# Single replacements in an antibody Fv against a gammaproteobacterial hemagglutinin

The starting design was an antibody Fv that sat against a hemagglutinin from Gammaproteobacteria, using two heavy-chain (VH) loops and two light-chain (VL) loops. All structures were modelled, and every binding outcome was predicted from those models rather than measured.

Target sequence: MKEFLTQPGFGAQIKNSTQKTSQIYQGQSVYKANNNIGQVIKKGDQLYLDGQHKNHLEVFDNKGKFKAVLNLDGTVNQPKTDAAKGRKL

Starting design: VH: QVQLVQSGAEVKKPGSSVKVSCKASGGTLSNYNIHWVRQAPGQGLEWMGIIDVTNGHTYYNQRFKGRVTITADESTSTAYMELSSLRSEDTAVYYCARVDGRRETEIFFDVWGQGTLVTVSS VL: DIVMTQTPLSLSVTPGQPASISCRSSQSLGENRGKNDLHWYLQKPGQSPQLLIYEASNRFSGVPDRFSGSGSGTDFTLKISRVEAEDVGVYYCMQTDETPFTFGQGTKLEIK

Predicted structure:
Amino acid sequence: MKEFLTQPGFGAQIKNSTQKTSQIYQGQSVYKANNNIGQVIKKGDQLYLDGQHKNHLEVFDNKGKFKAVLNLDGTVNQPKTDAAKGRKL
Amino acid sequence: QVQLVQSGAEVKKPGSSVKVSCKASGGTLSNYNIHWVRQAPGQGLEWMGIIDVTNGHTYYNQRFKGRVTITADESTSTAYMELSSLRSEDTAVYYCARVDGRRETEIFFDVWGQGTLVTVSS
Amino acid sequence: DIVMTQTPLSLSVTPGQPASISCRSSQSLGENRGKNDLHWYLQKPGQSPQLLIYEASNRFSGVPDRFSGSGSGTDFTLKISRVEAEDVGVYYCMQTDETPFTFGQGTKLEIK
């Protein structure tokens, strides 16, 4: 997560528009959106960087319900989104 | 005031397992994360893992190579840490510690258990 | 793993004199501005650790104002403006930026 947040573009956008929470999921800190970020992420949504390969973000709503998987450029990863349906934070 | 009260000292043989309990007194474990930290005699502190009591999610320090299991029972307000395949190097005081999950952005241990000495000897 | 390095490892102080303990991390701890995932604990002889300072600079409830913390990034400092006999013990810094969470090796404070 830290390496991603130091990158320009989407990484910088996430860094500036989220806050690290006390929640740990699969060894990674969960981040909460302070405002809407693009088309997918809404204020209060929760983000976590994939713990296994660290190459995508998982997005959950404020109640921990799965929303989408995003690539690190902010685009939707539709295959991983479809595979991840039903996950809970 | 919430207190964490741990089970008593144990003497174990190499190759066996130990299960240490950590009971919340003056409150519940709901909305808390329970961490486990150990301290070998005369040594520093080593983080072992976490359980999020609300959702049951766990994560373990990989240096224990799957020997650690952390569980919780909300009905009794008790968390447990089990360490298997004990070695003499596992002789330590084992602490449970709380992070208040209602503090959404803060990870620090505000309450510690009194510690449980586990001695591994033949 | 983030390595936390404390200096000095031992400190002998005359009562009423200041003390300073340094904690250095192997990588930056501040990915969100204004938030440092670095905490200070005191373990008094025969006791469990107790929280002194959280997030680099915030005194925990009930901690005397002679304790202060500062620093960001990789370099952090705990200061005691006037050491008292009750301050004896081992001081640890801890990072909670990345799992596994890690502690410094400790600084033993003694009274001369």

Numbering is sequential along each chain. Binder residues carry VH or VL, and residues without a prefix belong to the target.

In CDR-H2, VH H57 rested against Y25 and L89, and VH Y59 against Q26 and G27. CDR-H3 hydrogen-bonded to S22 in the same target loop, while CDR-L1 reached K2, T18 and K20. In CDR-L3, VL D97 formed salt bridges with K2 and K20, and VL T99 met G27.

## VL D97N

Of the starting design and the VL D97N mutant, neither was the better predicted binder. The neutral amide gave up both salt bridges and only grazed K2 and K20. Elsewhere, VH E104 lost its hydrogen bonds to S22, while VH N33 and VH D100 bonded to S22 and VL T96 to K20, possibly in compensation. The replacement was not kept.

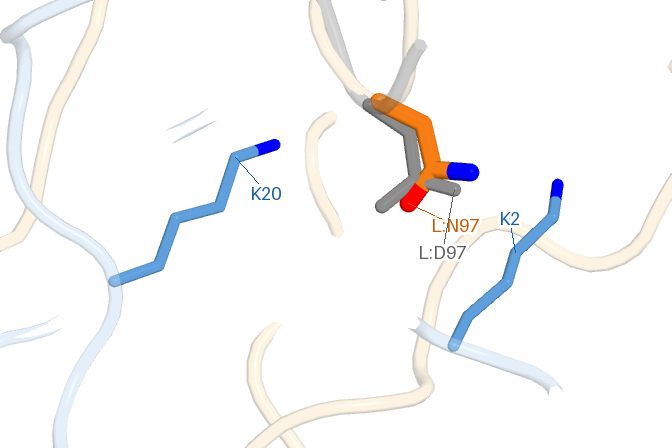
VL D97N is shown with the old side chain in gray, the new one in orange, and target K2 and K20 in blue. Only one of the repeated predictions is pictured each time, with dashes for its possible hydrogen bonds; a bond that most other predictions lack is treated as absent in the text.

## VL Q27W

Introducing VL Q27W left predicted binding steady. The CDR-L1 glutamine had only brushed K2, and tryptophan found no lasting contact, suggesting a peripheral position with room for bulk. Some hydrogen bonds were exchanged elsewhere, and the starting design remained the best so far.

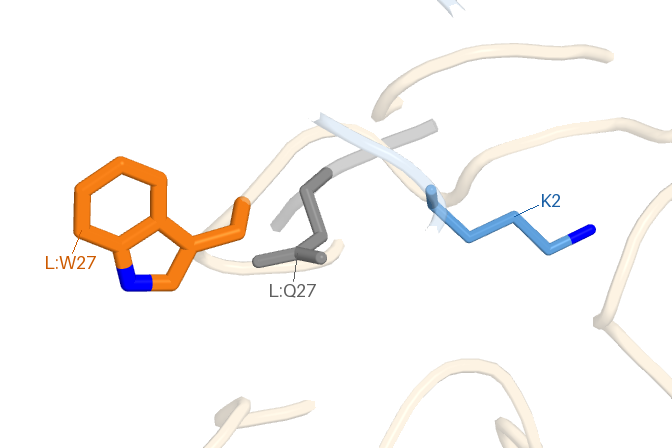
VL Q27W is shown with target K2.

## VL N32I

The modelled interaction was no stronger or weaker with VL N32I. Isoleucine gave up the asparagine's hydrogen bond to the T18 backbone and lay against the helical residues L5 and K15, while the VH bonds to S22 rearranged. Nonpolar packing may have offset the lost polar contact. This mutant was also set aside.

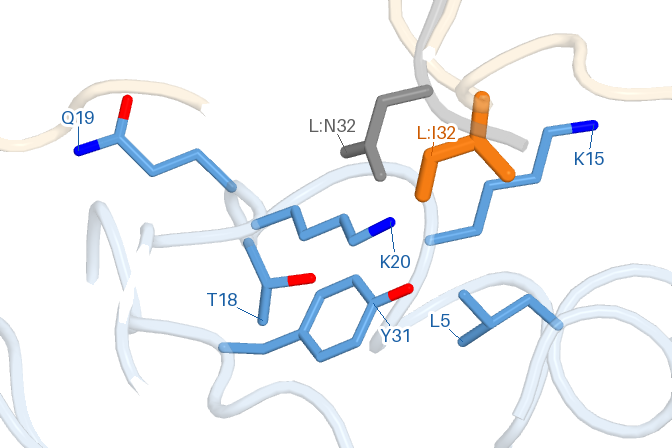
VL N32I is shown among target residues including L5, K15 and T18.

## VL G30L

Modelling VL G30L suggested better binding to the target. The CDR-L1 glycine had made no stable contact, whereas leucine hydrogen-bonded to K2 through its backbone, and neighbouring VL E31 settled against K20. Because the new bond came from the main chain, replacing a flexible glycine may have helped by steadying the loop. This mutant became the best design so far.

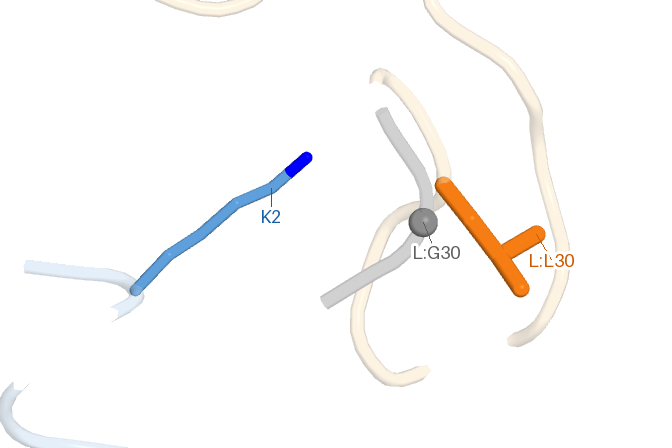
VL G30L is shown with target K2.

## VL D97Q

With VL D97Q added, interaction with the target was predicted to be disfavoured. Aspartate had paired with both K2 and K20, but the mutant could not be placed reliably, so its contacts were unknown. Since neutral asparagine had been tolerated in the starting design, glutamine's extra length may have mattered more than the lost charge. Aspartate was retained.

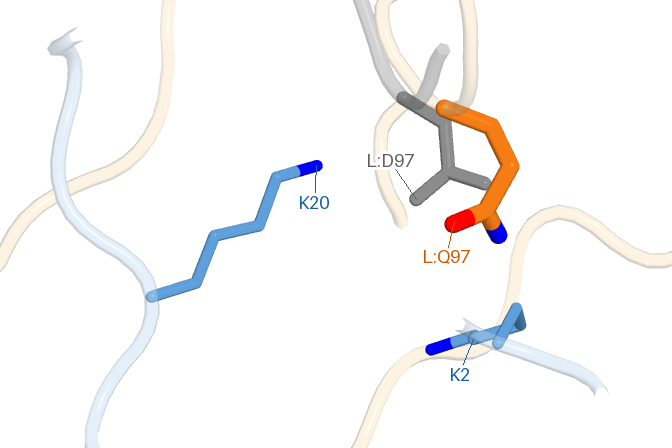
VL D97Q is shown with target K2 and K20.

## VH H57Y

After VH H57Y, predicted affinity was far lower than that of the best design so far. Histidine had lain against Y25, and modelling gave no dependable arrangement for the mutant. The larger ring may have fitted poorly, although no contacts could confirm this. The replacement was dropped.

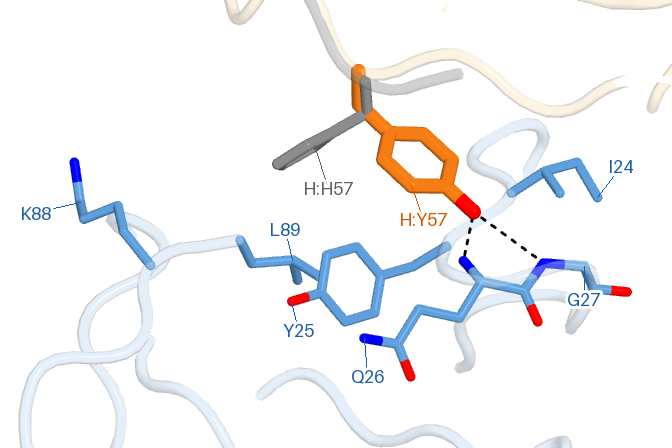
VH H57Y is shown with target I24 to G27, K88 and L89.

## VL T99H

Between the best design so far and its VL T99H mutant, the former was the better predicted binder and was retained. Threonine had nestled against G27 and hydrogen-bonded to its backbone, whereas the bulkier histidine merely skimmed I24, G27 and S29. VH D52 and VH N55 gained bonds to I24, but VH Y59, VH R103 and VL L30 lost contacts, suggesting that the Fv had shifted.

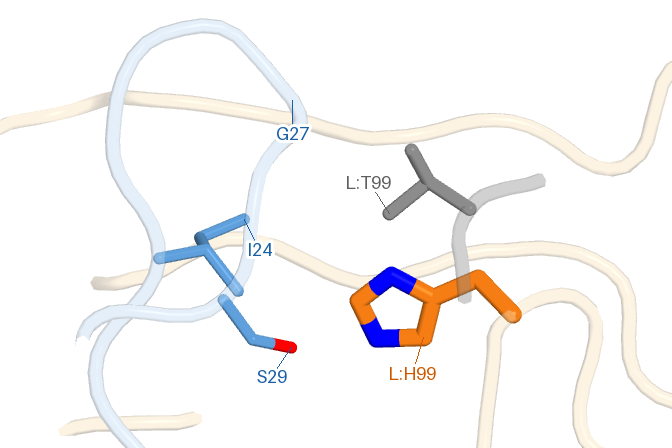
VL T99H is shown with target I24, G27 and S29.

## VH N55K

Introducing VH N55K gave tighter predicted binding. The CDR-H2 asparagine had scarcely reached Q23 and L89, while lysine hydrogen-bonded to Q23 and leaned on L89. Its long hydrocarbon stem and polar tip probably spanned a gap that the shorter residue could not. VH N55K was carried forward with VL G30L.

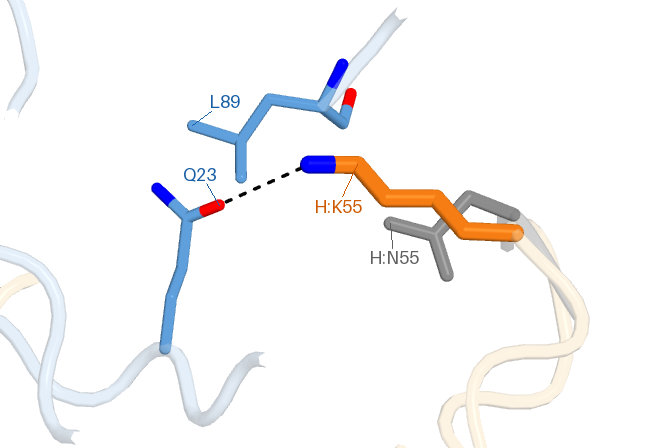
VH N55K is shown with target Q23 and L89.

## VL D97P

The predicted interaction suffered greatly with VL D97P. Both salt bridges, the packing against K2 and the backbone hydrogen bond to K20 disappeared, leaving faint contact with K20 and S29. Proline has no polar side chain and may also have distorted CDR-L3. A contact gained between VL F101 and I24 did not compensate, and the mutant was discarded.

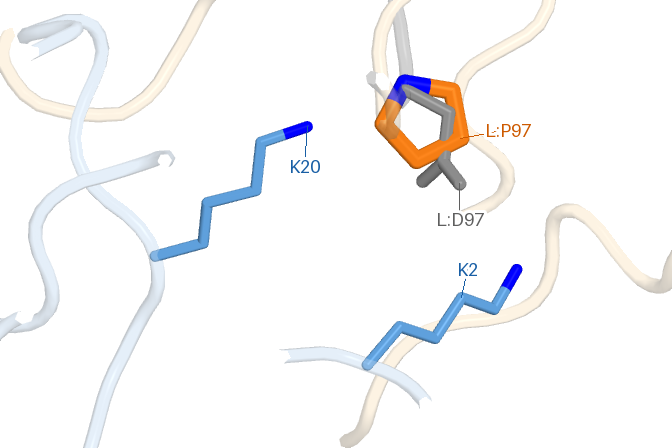
VL D97P is shown with target K2 and K20.

## VL L29Y

Modelling VL L29Y pointed to poorer binding. Both leucine and tyrosine made only marginal contact with K2, but in the mutant K2 lost its hydrogen bond with VL S28 and its packing with VL D97. The larger ring probably acted indirectly, by disturbing its neighbours. Leucine stayed.

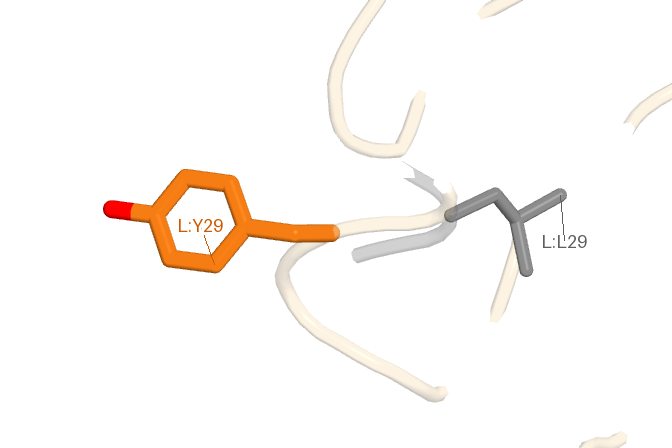
VL L29Y is shown with the previous binder superimposed on the new pose and no target residue near enough to draw.

## VH H57P

In the VH H57P mutant, binding was predicted to be strongly disfavoured. Proline still lay against Y25, and VL F101 gained contact with I24, so the contacts did not explain the result. Together with the tyrosine mutant, it suggested a specific preference for histidine, which was kept.

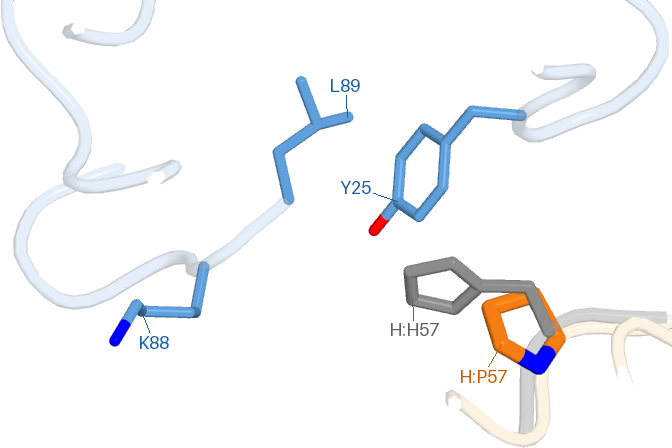
VH H57P is shown with target Y25, K88 and L89.

## VL T99V

After VL T99V, the expected affinity was lower. Valine, close to threonine in shape, packed against I24 and G27 but had no hydroxyl to offer the G27 backbone. Histidine had lost the same hydrogen bond, making that bond a likely reason for threonine's advantage. The best design so far was unchanged.

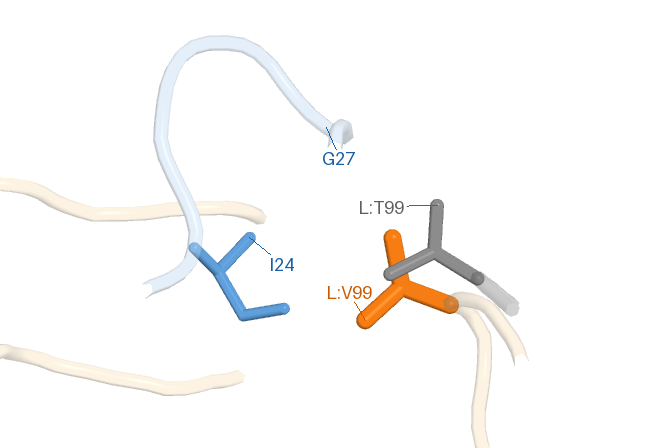
VL T99V is shown with target I24 and G27.

## VL D97Y

Compared with the VL D97Y mutant, the best design so far remained the better predicted binder. Tyrosine preserved the backbone hydrogen bond to K20 but neither salt bridge, and VL S28 and VL L30 both lost their bonds to K2. A bulky ring appeared to disrupt the cluster of contacts around that lysine.

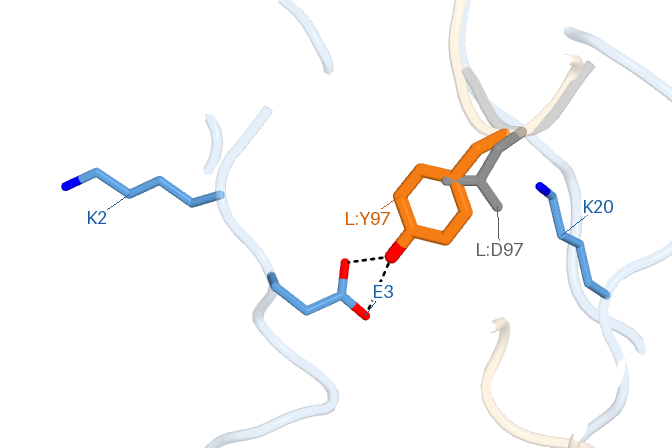
VL D97Y is shown with target K2, E3 and K20.

## VL E31D

Introducing VL E31D tightened predicted binding. Aspartate lay against K20 as glutamate had, but adjacent VL N32 gained a hydrogen bond to the K20 backbone and packing against target Y31. Shortening the side chain by one methylene, with its charge intact, may have let CDR-L1 sit closer. The replacement joined VL G30L and VH N55K.

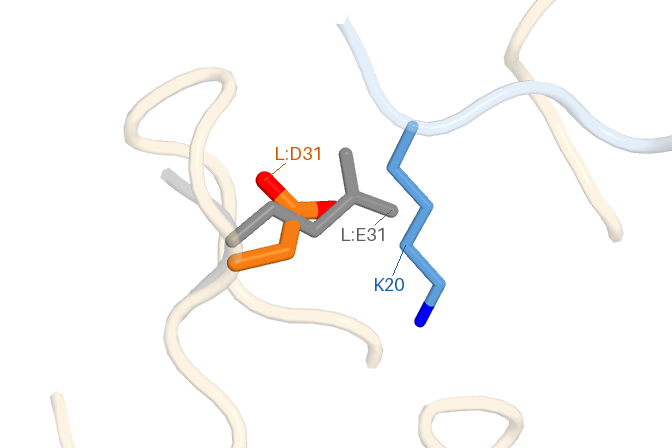
VL E31D is shown with target K20.

## VL N32E

The modelled interaction suffered severely with VL N32E. Asparagine had by now been bonding to the backbones of K15, T18 and K20 and to the T18 side chain. Glutamate exchanged this network for packing against L5 and Y31 and a hydrogen bond to Y31, while VL D97 stopped packing against K2. Unlike an amide, a carboxylate cannot donate hydrogen bonds to backbone carbonyls, and its charge may have carried a burial cost that isoleucine had avoided. Asparagine was retained.

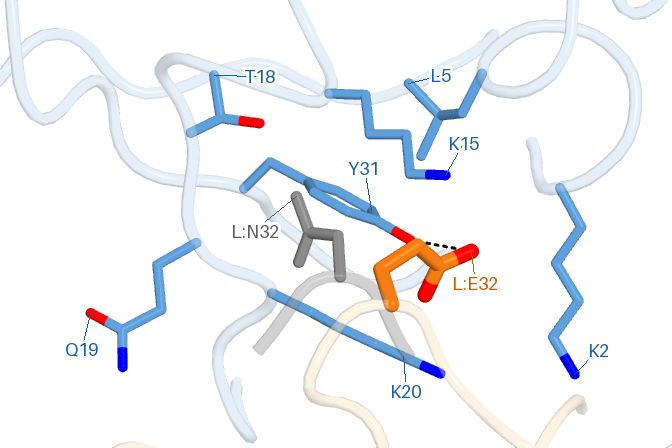
VL N32E is shown among target residues including L5, K15, T18, K20 and Y31.

## VH R103F

Modelling VH R103F suggested weaker binding. Arginine had hydrogen-bonded to S22 through its backbone, whereas phenylalanine hardly met S22, and VH T105 lost contact with Q19. The aromatic side chain may have altered how CDR-H3 lay on the target. It was not carried forward.

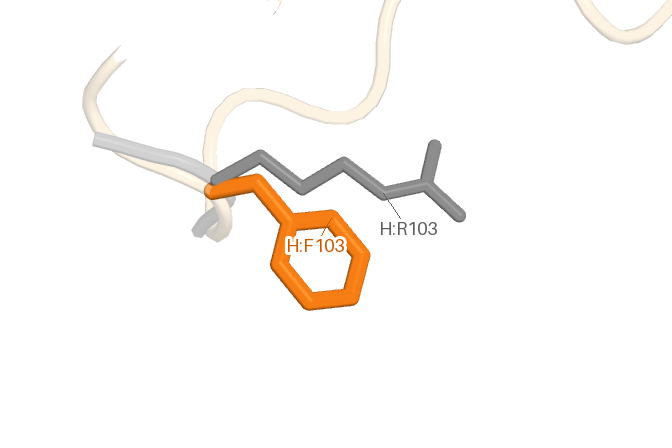
VH R103F is shown with no target residue near enough to draw.

## VH N55K, VL G30L and VL E31D combined

The best design overall carried VH N55K, VL G30L and VL E31D. It was predicted to bind far better than the starting design, and its interface was modelled with confidence.

Final design: VH: QVQLVQSGAEVKKPGSSVKVSCKASGGTLSNYNIHWVRQAPGQGLEWMGIIDVTKGHTYYNQRFKGRVTITADESTSTAYMELSSLRSEDTAVYYCARVDGRRETEIFFDVWGQGTLVTVSS VL: DIVMTQTPLSLSVTPGQPASISCRSSQSLLDNRGKNDLHWYLQKPGQSPQLLIYEASNRFSGVPDRFSGSGSGTDFTLKISRVEAEDVGVYYCMQTDETPFTFGQGTKLEIK

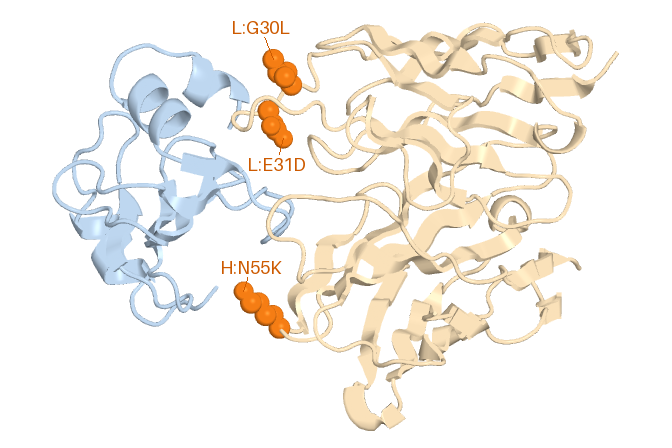
The final complex is shown with the target in pale blue, the binder in pale orange, and side chains that differ from the start as orange spheres.

The predictions favoured a binder that surrounded K2 and K20 with VL while holding the target loop from S22 to G27. At the lysines, they favoured a short polar side chain at VL 97: aspartate formed salt bridges with both, although asparagine was tolerated in the starting design. VL D37, never varied, also paired with K20. In CDR-L1, leucine was preferred to glycine at VL 30 and aspartate to glutamate at VL 31. Asparagine suited the target backbone beside VL 32, with isoleucine matching it in the starting design, before the fuller hydrogen-bond network had formed.

Along the target loop, the models favoured a small hydroxyl-bearing residue at VL 99 for G27, histidine at VH 57 for Y25, and arginine over phenylalanine at VH 103, where the CDR-H3 backbone met S22. A long lysine at VH 55 reached L89, although its bond to Q23 was absent from the final model.

The predictions argued most strongly against proline at VL 97, proline or tyrosine at VH 57, and glutamate at VL 32. They also disfavoured glutamine or tyrosine at VL 97, histidine or valine at VL 99, and tyrosine at VL 29.